Reshaping a nanobody against a putative anti-sigma factor antagonist

The target is a putative anti-sigma factor antagonist from Terriglobia.

Target sequence: MLMEISHTEIAPATAVVTLTGKLMMGPESAQIVNLVDDLMQRGKRIIVFDMGGVTAIDSTGIGRFIYTYNKLAGAGGDMRMAGATGHVFQTFKVSLLDKVFRFFPSVEDAVSAA

Starting nanobody sequence: QVQLQESGGGLVAAGGSLRLSCAASGNTSSIYATGWYRQAPGKERELVASISRDGSTDYADSVKGRFTISRDNAKNTVYLAMASLKPEDTAVYYCAALSIPLGPGFDYWRFIESYWGQGTQVTVSS

A model of the two together, with the target as the first chain:
């Protein structure tokens, strides 16, 4: 099943990246890194991932978020995870990343966070 | 960097108890969370218990009420007290620590890193 990615840019420096499908090893999940790099080049420093449509994630998918987290942290930005539930959230929990990444119930909550 | 050393494994009769220790050394102030995992032959590794820097804990459903995770900050050691042990608890137990940036500001960030111990065998005889 193909992963789809889209985004919306929000002033002043926030982008919402919407992910749908499976975040597994493959060219589709690699696009997350490329999009984040592009958004940061355009001055975005807060990246909200809308995870509500994500149905599965593996260690490669987790790695995309570790990369993104580290890159944003190095630039003084913030990575926010919205709508991750069920076994997708459990995959982050198994890696202890539920104690590190910022998780929000909704995109609205993530966008309005301090 | 962080080094982790597990101890306390062994052979125990069903219904018995063991306490595992995970001693951390190196840059221990960077540890944000520590977890105990186990892997039985032919099965996937599973998270058994975790403890965060703020002291919050989580447990797998299969061990709730029987296992307790705790931390001694003076010794940089995380413990897993295992009680009412069952043959299905037989596994190699690993500790892992997640290291993350702690401070504000760009010049002081460190990347997320994971560190693992070598593992300790727990065998529960029927």

Every structure and binding effect described here is a computer prediction, and none has been measured.

Is a mutant with D to Y at position 58, F to L at position 106 and F to L at position 111 worth synthesizing for tighter predicted binding? No, it is predicted to bind far worse, so the starting sequence remains the working design. The binder's D58, in CDR2, forms salt bridges with target K93 and K99, while the two CDR3 phenylalanines only graze the target. The mutant cannot be placed reliably, so the loss of those charge pairs is only a possible cause.

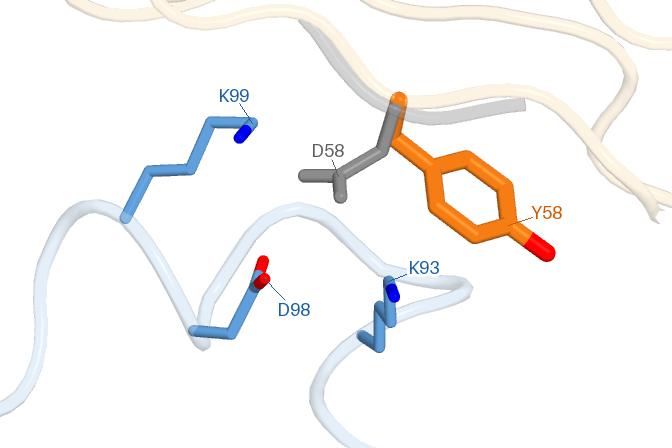
D to Y at position 58, overlaid on the earlier pose, with the old side chain gray, the new one orange and target K93, D98 and K99 blue. Each close-up shows one of several predicted models, with close polar atoms joined by dashes; only those that persist from model to model count as bonds in the text.

Would T to G at position 34 make the binder better? Probably not; it looks worse. This CDR1 threonine only brushes target L96, yet without it the binding arrangement becomes uncertain. Glycine adds backbone flexibility, so the threonine may be helping the nanobody hold its shape.

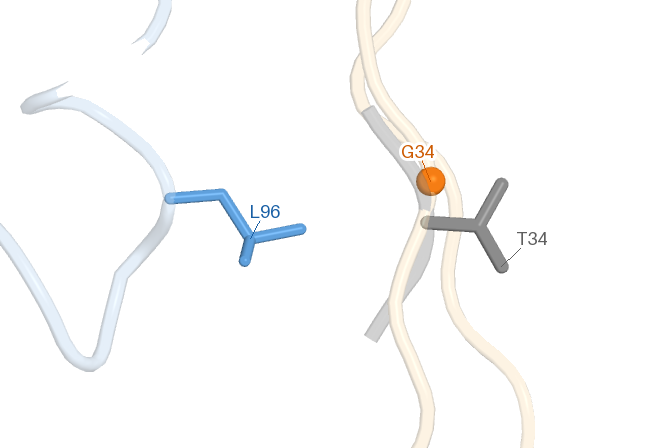
T to G at position 34, with target L96.

How does S to F at position 52 compare with the working design? It probably underperforms by a wide margin. The binder's S52, in CDR2, rests against target K99, and the mutant finds no dependable fit. Serine may be closely matched to this spot in both size and polarity, and phenylalanine changes both.

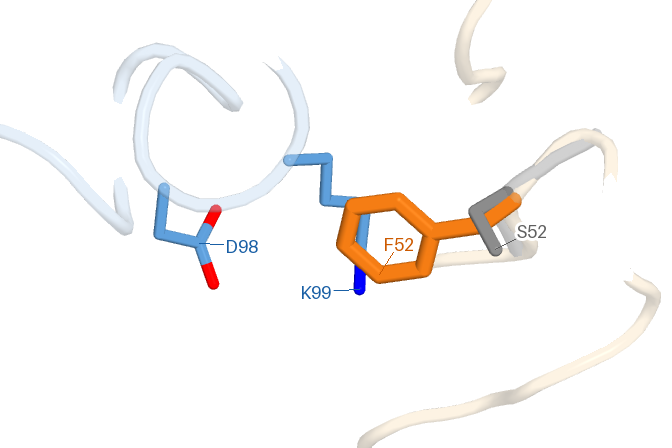
S to F at position 52, overlaid on the earlier pose beside target D98 and K99.

Would D to F at position 58, A to Q at position 96 and F to Y at position 106 be expected to raise or lower binding? Lower it sharply, most likely. The acid that pairs with target K93 and K99 is again removed, and a larger, polar residue replaces an alanine that grazes target L96. Binder F106 only skims target G74 and A75. With no trustworthy model of the complex, the effects cannot be separated.

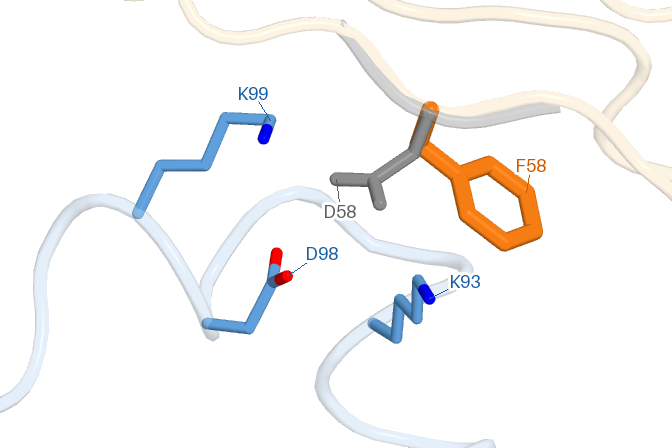
D to F at position 58, overlaid on the earlier pose beside target K93, D98 and K99.

Is S to E at position 50 worth making? No, it is predicted to bind far worse. The binder's S50, in CDR2, lightly touches target L96 and K99. An acid near a lysine sounds attractive, but the mutant has no convincing bound position. A longer side chain may simply lack room here.

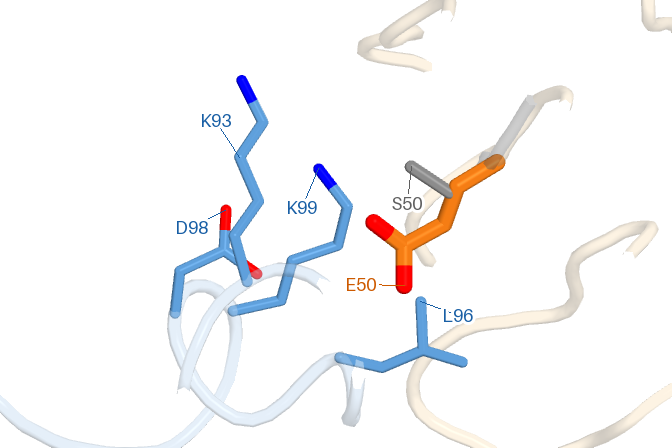
S to E at position 50, overlaid on the earlier pose beside target K93, L96, D98 and K99.

Would L to P at position 102, F to Y at position 111 and I to R at position 112 improve the binder? Probably, yes, and this CDR3 mutant becomes the working design. The binder's I112 sits against target I66, Y69 and L97, whereas the arginine only grazes target S95. Position 111 trades a faint contact with target N70 for one with I66, and position 102 has no lasting contact either way. The nanobody also shifts, and its D58 no longer nestles against target K93. These contacts do not explain the gain, which may come from the new overall fit.

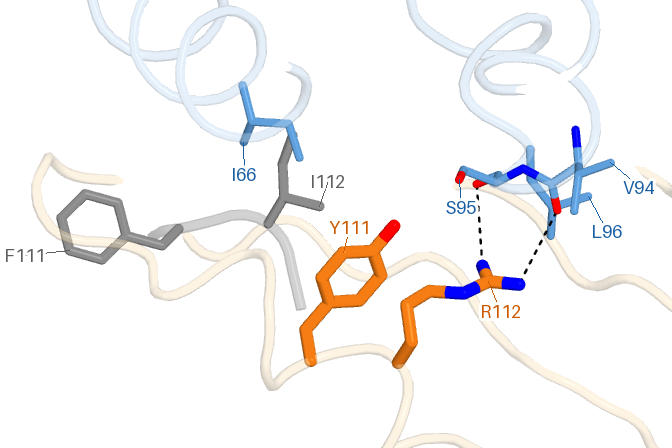
I to R at position 112 and F to Y at position 111, near target I66, V94, S95 and L96, with the old binder overlaid on the new pose.

How does a mutant with S to Q at position 52, G to T at position 103 and Y to S at position 108 fare? It probably falls far short of the working design. In that design, binder S52 meets target K99, the backbone of binder G103 hydrogen-bonds to target N70, and binder Y108 lies against target I66. The mutant has no reliable placement. Altering the serine, restricting the backbone or removing the ring could each contribute.

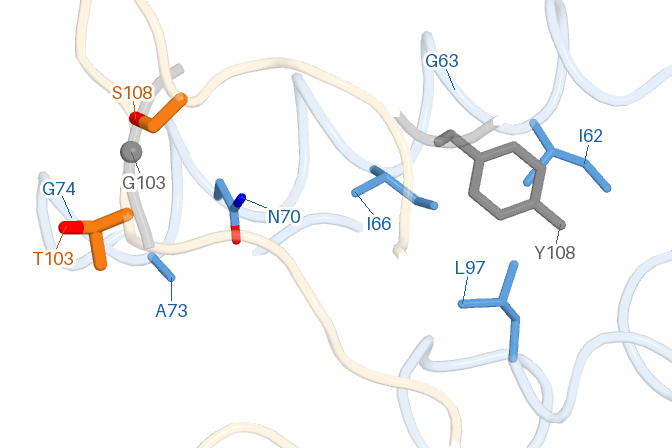
Y to S at position 108 and G to T at position 103, overlaid on the earlier pose near target residues including I66 and N70.

Should L to V at position 98, I to F at position 100 and R to N at position 112 raise or lower predicted binding? Lower it, most likely. In CDR3, L98 reaches target L96, L97 and V100, but the shorter valine keeps only L96. The new phenylalanine retains target V100 and adds I66 and Y69, while the asparagine loses a faint touch on target S95. The ring's extra contacts may not compensate for thinner coverage of the hydrophobic patch.

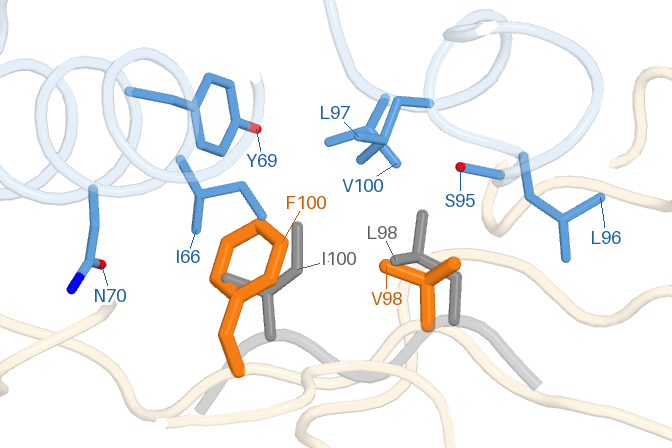
I to F at position 100 and L to V at position 98, with target residues including I66, Y69, L96, L97 and V100.

Is a mutant with S to G at position 52, L to D at position 98 and G to D at position 103 worth synthesizing? No, its predicted binding is far worse, and no credible complex emerges. The binder's L98 lies among target L96, L97 and V100, where burying a charge should be costly. That is a plausible cause, though the other substitutions alter residues that contact target K99 and N70.

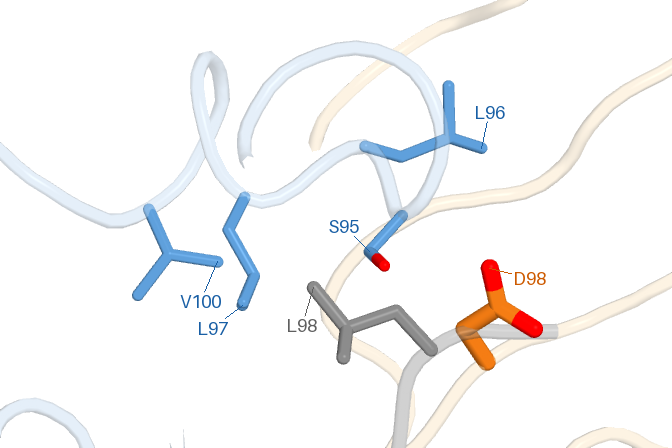
L to D at position 98, with target S95, L96, L97 and V100.

Would P to Y at position 101, F to R at position 106 and W to D at position 109 make the binder better? Probably, yes, and all three CDR3 substitutions enter the working design. Where binder F106 leans on target I66, the arginine lies along target V33 and Y67, hydrogen-bonds to N34 and forms a salt bridge with D37. Its long stem and charged tip seem suited to this mixed surface, although it is not tested alone. Position 101 keeps its backbone hydrogen bond to target N70, and position 109 gives up faint contacts with target S59 and T60. Elsewhere, binder S50 and R112 settle against target K99 and I66, respectively, while binder D58 loses its salt bridge to target K99.

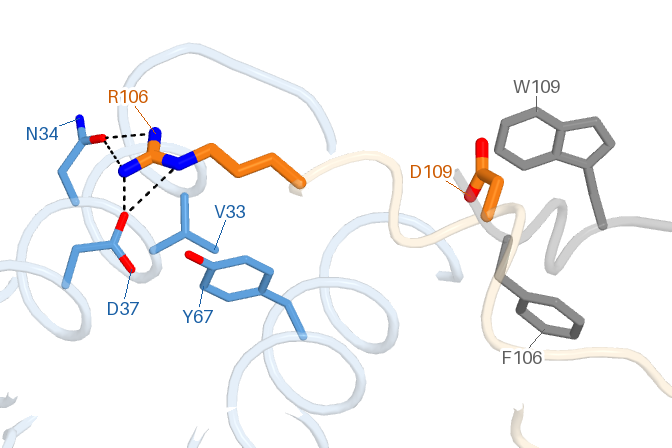
F to R at position 106 and W to D at position 109, with target V33, N34, D37 and Y67 and the old binder overlaid on the new pose.

How do Y to F at position 32, Y to V at position 111 and R to K at position 112 affect the binder? It probably underperforms the working design. Position 32 still meets target Y69 and V100, and position 112 still meets target I66. The valine sits more firmly against target I66 than the tyrosine does, but loses a light touch on N70. Such similar contacts leave the decline unexplained.

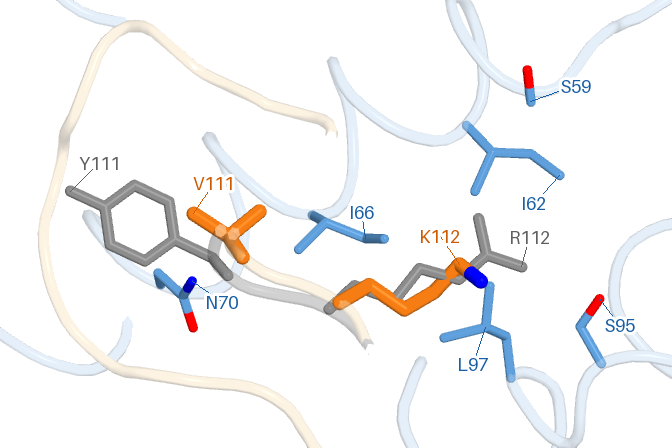
R to K at position 112 and Y to V at position 111, with target residues including I62, I66 and N70.

Would Y to D at position 32 be expected to raise or lower binding? Raise it, most likely, and the aspartate joins the working design. The CDR1 tyrosine rests on target Y69 and V100, while the aspartate only skims V100. Meanwhile, binder I100 moves from target V100 to Y69. The gain belongs to this single substitution, but its cause is less clear; removing the ring may let CDR3 settle more comfortably.

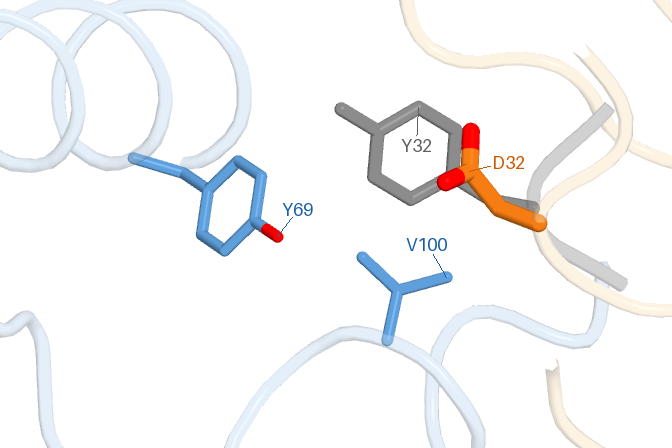
Y to D at position 32, with target Y69 and V100.

Is it worth making a mutant with G to V at position 35, Y to M at position 101 and R to S at position 112? No, it is expected to bind far worse, and its position on the target is uncertain. The binder's G35 just touches target L96, so valine may crowd that spot. Serine may also be too short to keep the arginine's contact with target I66. Position 101 bonds to target N70 through its backbone, which methionine could in principle still do.

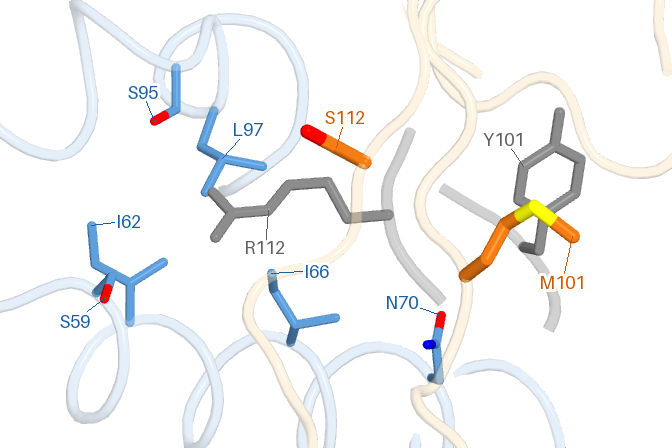
R to S at position 112 and Y to M at position 101, with target residues including I66 and N70.

Would S to L at position 50, P to F at position 102 and R to L at position 106 improve the binder? Probably not; it looks far worse, with no dependable bound structure. Leucine at position 106 cannot make the arginine's polar links to target N34 and D37. At position 50, beside target K99, it may be too large, as suspected for glutamate. The replaced proline only brushes target N70.

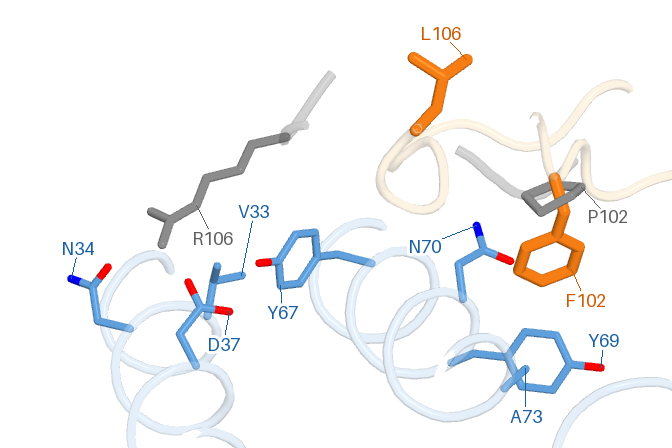
R to L at position 106 and P to F at position 102, overlaid on the earlier pose near target residues including N34, D37 and N70.

How does a mutant with D to Y at position 32, Y to P at position 108 and R to I at position 112 compare with the working design? It probably underperforms by a long way. The binder's Y108 now spans target V33, G63, R64 and Y67 and hydrogen-bonds to R64, whereas proline reaches only G63 and I66. The restored tyrosine at position 32 merely grazes target Y69 and V100, and position 112 keeps target I66. Binder I100 swaps target Y69 for V100, and binder Y101 loses its bond to target N70 as binder Y111 closes in on that residue. Both the missing ring and a rearranged loop may matter.

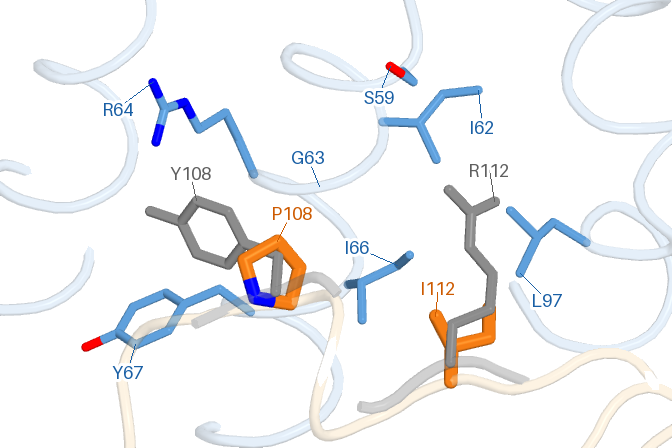
Y to P at position 108 and R to I at position 112, with target residues including G63, R64, I66 and Y67.

Should S to T at position 52, L to F at position 98 and I to L at position 100 raise or lower predicted binding? Lower it greatly, most likely. Binder S52 contacts target K99, binder L98 contacts target L96 and L97, and binder I100 contacts target Y69. Each substitution keeps the general chemistry, yet the mutant cannot be placed with confidence, which suggests that exact shape matters at one or more of these sites.

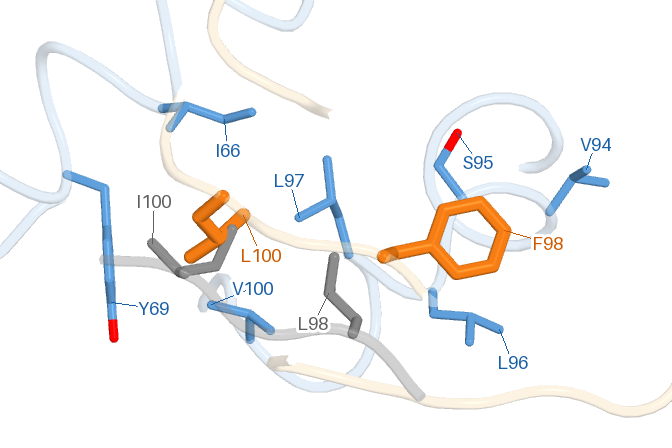
I to L at position 100 and L to F at position 98, with target residues including Y69, L96 and L97.

Is a mutant with I to V at position 51, D to E at position 58 and Y to F at position 108 worth synthesizing? No, it is predicted to bind far worse. The phenylalanine keeps the ring's contacts but loses the hydrogen bond to target R64, and the valine loses a slight touch on target K99. The glutamate actually adds a salt bridge to target K99, and binder I100 and Y111 gain contact with target V100 and I66, respectively. The missing hydroxyl is a suspect, but the contacts hardly account for so large a drop.

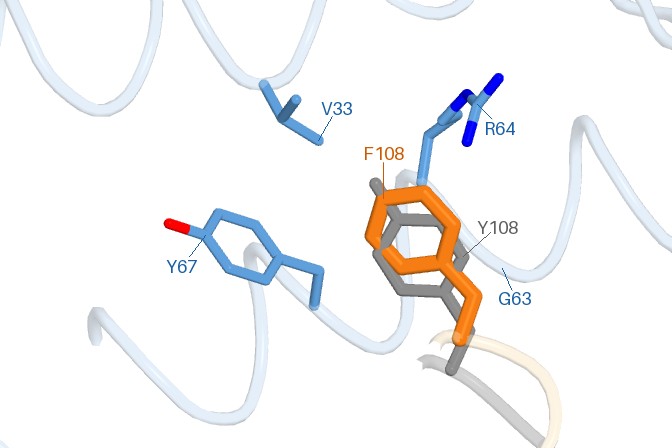
Y to F at position 108, with target V33, G63, R64 and Y67.

Would P to L at position 102, R to F at position 106 and R to A at position 112 make the binder better? Probably not; it looks worse. The leucine fits against target Y69, N70 and A73, and the alanine still reaches target I66. But the phenylalanine finds no stable partner, giving up target V33, N34, D37 and Y67, and binder Y108 sits less snugly by target R64. Those losses may outweigh the leucine's new contacts.

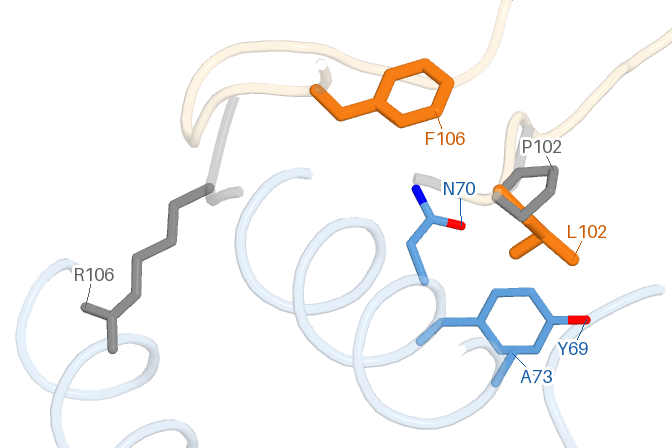
R to F at position 106 and P to L at position 102, with target Y69, N70 and A73 and the old binder overlaid on the new pose.

How do S to W at position 52, S to Y at position 56 and R to Y at position 106 affect the binder? It probably falls far below the working design. Two small CDR2 residues next to target K99 become bulky rings, and position 106 loses the charge that pairs with target D37. Either change could hurt, but there is no reliable model of the complex to tell them apart.

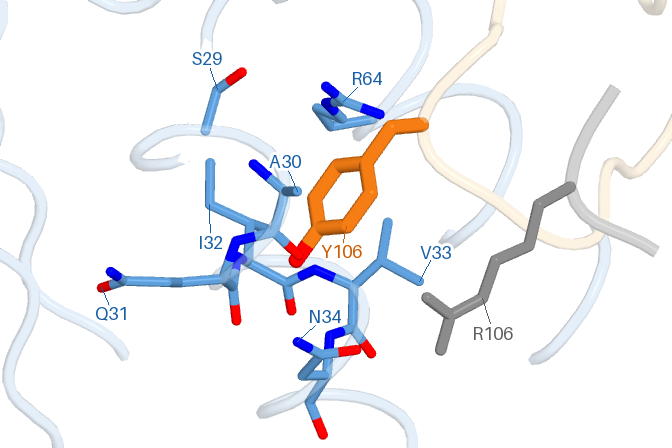
R to Y at position 106, overlaid on the earlier pose near target residues including V33, N34 and R64.

The best design overall carries Y to D at position 32, P to Y at position 101, L to P at position 102, F to R at position 106, W to D at position 109, F to Y at position 111 and I to R at position 112. It is predicted to be far better than the starting nanobody, with moderate confidence in the modelled interface.

Final sequence: QVQLQESGGGLVAAGGSLRLSCAASGNTSSIDATGWYRQAPGKERELVASISRDGSTDYADSVKGRFTISRDNAKNTVYLAMASLKPEDTAVYYCAALSIYPGPGRDYDRYRESYWGQGTQVTVSS

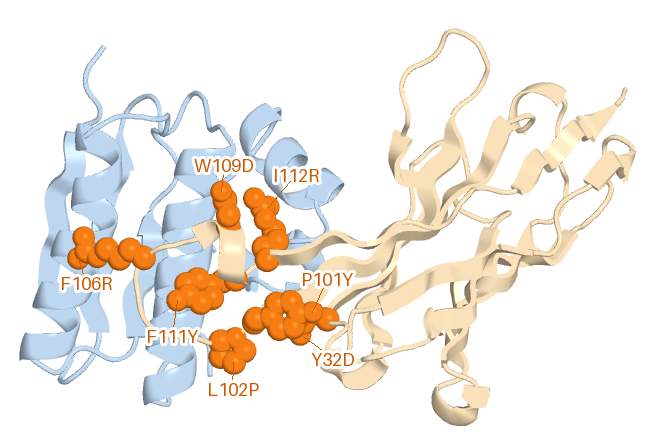
The final complex, with the target pale blue, the binder pale orange and side chains that differ from the start as orange spheres.

The predictions favor a binder that fits closely around the target's L96 loop and its neighbors. Binder A33, Y37, L47 and L98 surround that leucine with nonpolar surface, and Y37 also hydrogen-bonds to the backbone of target V94. Serines at binder positions 50 and 52 suit target K99, and aspartate at position 58 pairs with target K93. Along the target's helices, the favored binder has isoleucine at position 100 against Y69, a backbone hydrogen bond from position 101 to N70, and arginine at position 112 against I66. It also has two side chains that combine surface contact with polar bonds: arginine at position 106 for target V33, N34, D37 and Y67, and tyrosine at position 108 around target R64. At position 32, aspartate is preferred to tyrosine despite touching less.

The clearest things to avoid, each tested alone, are glycine at binder position 34, glutamate at position 50 and phenylalanine at position 52. The predictions also disfavor every mutant that replaces binder D58, L98, R106 or Y108, though those substitutions always come with others. Even conservative combinations can fare badly, so the predictions favor keeping the shape and polar groups of these residues over simply adding hydrophobic contact.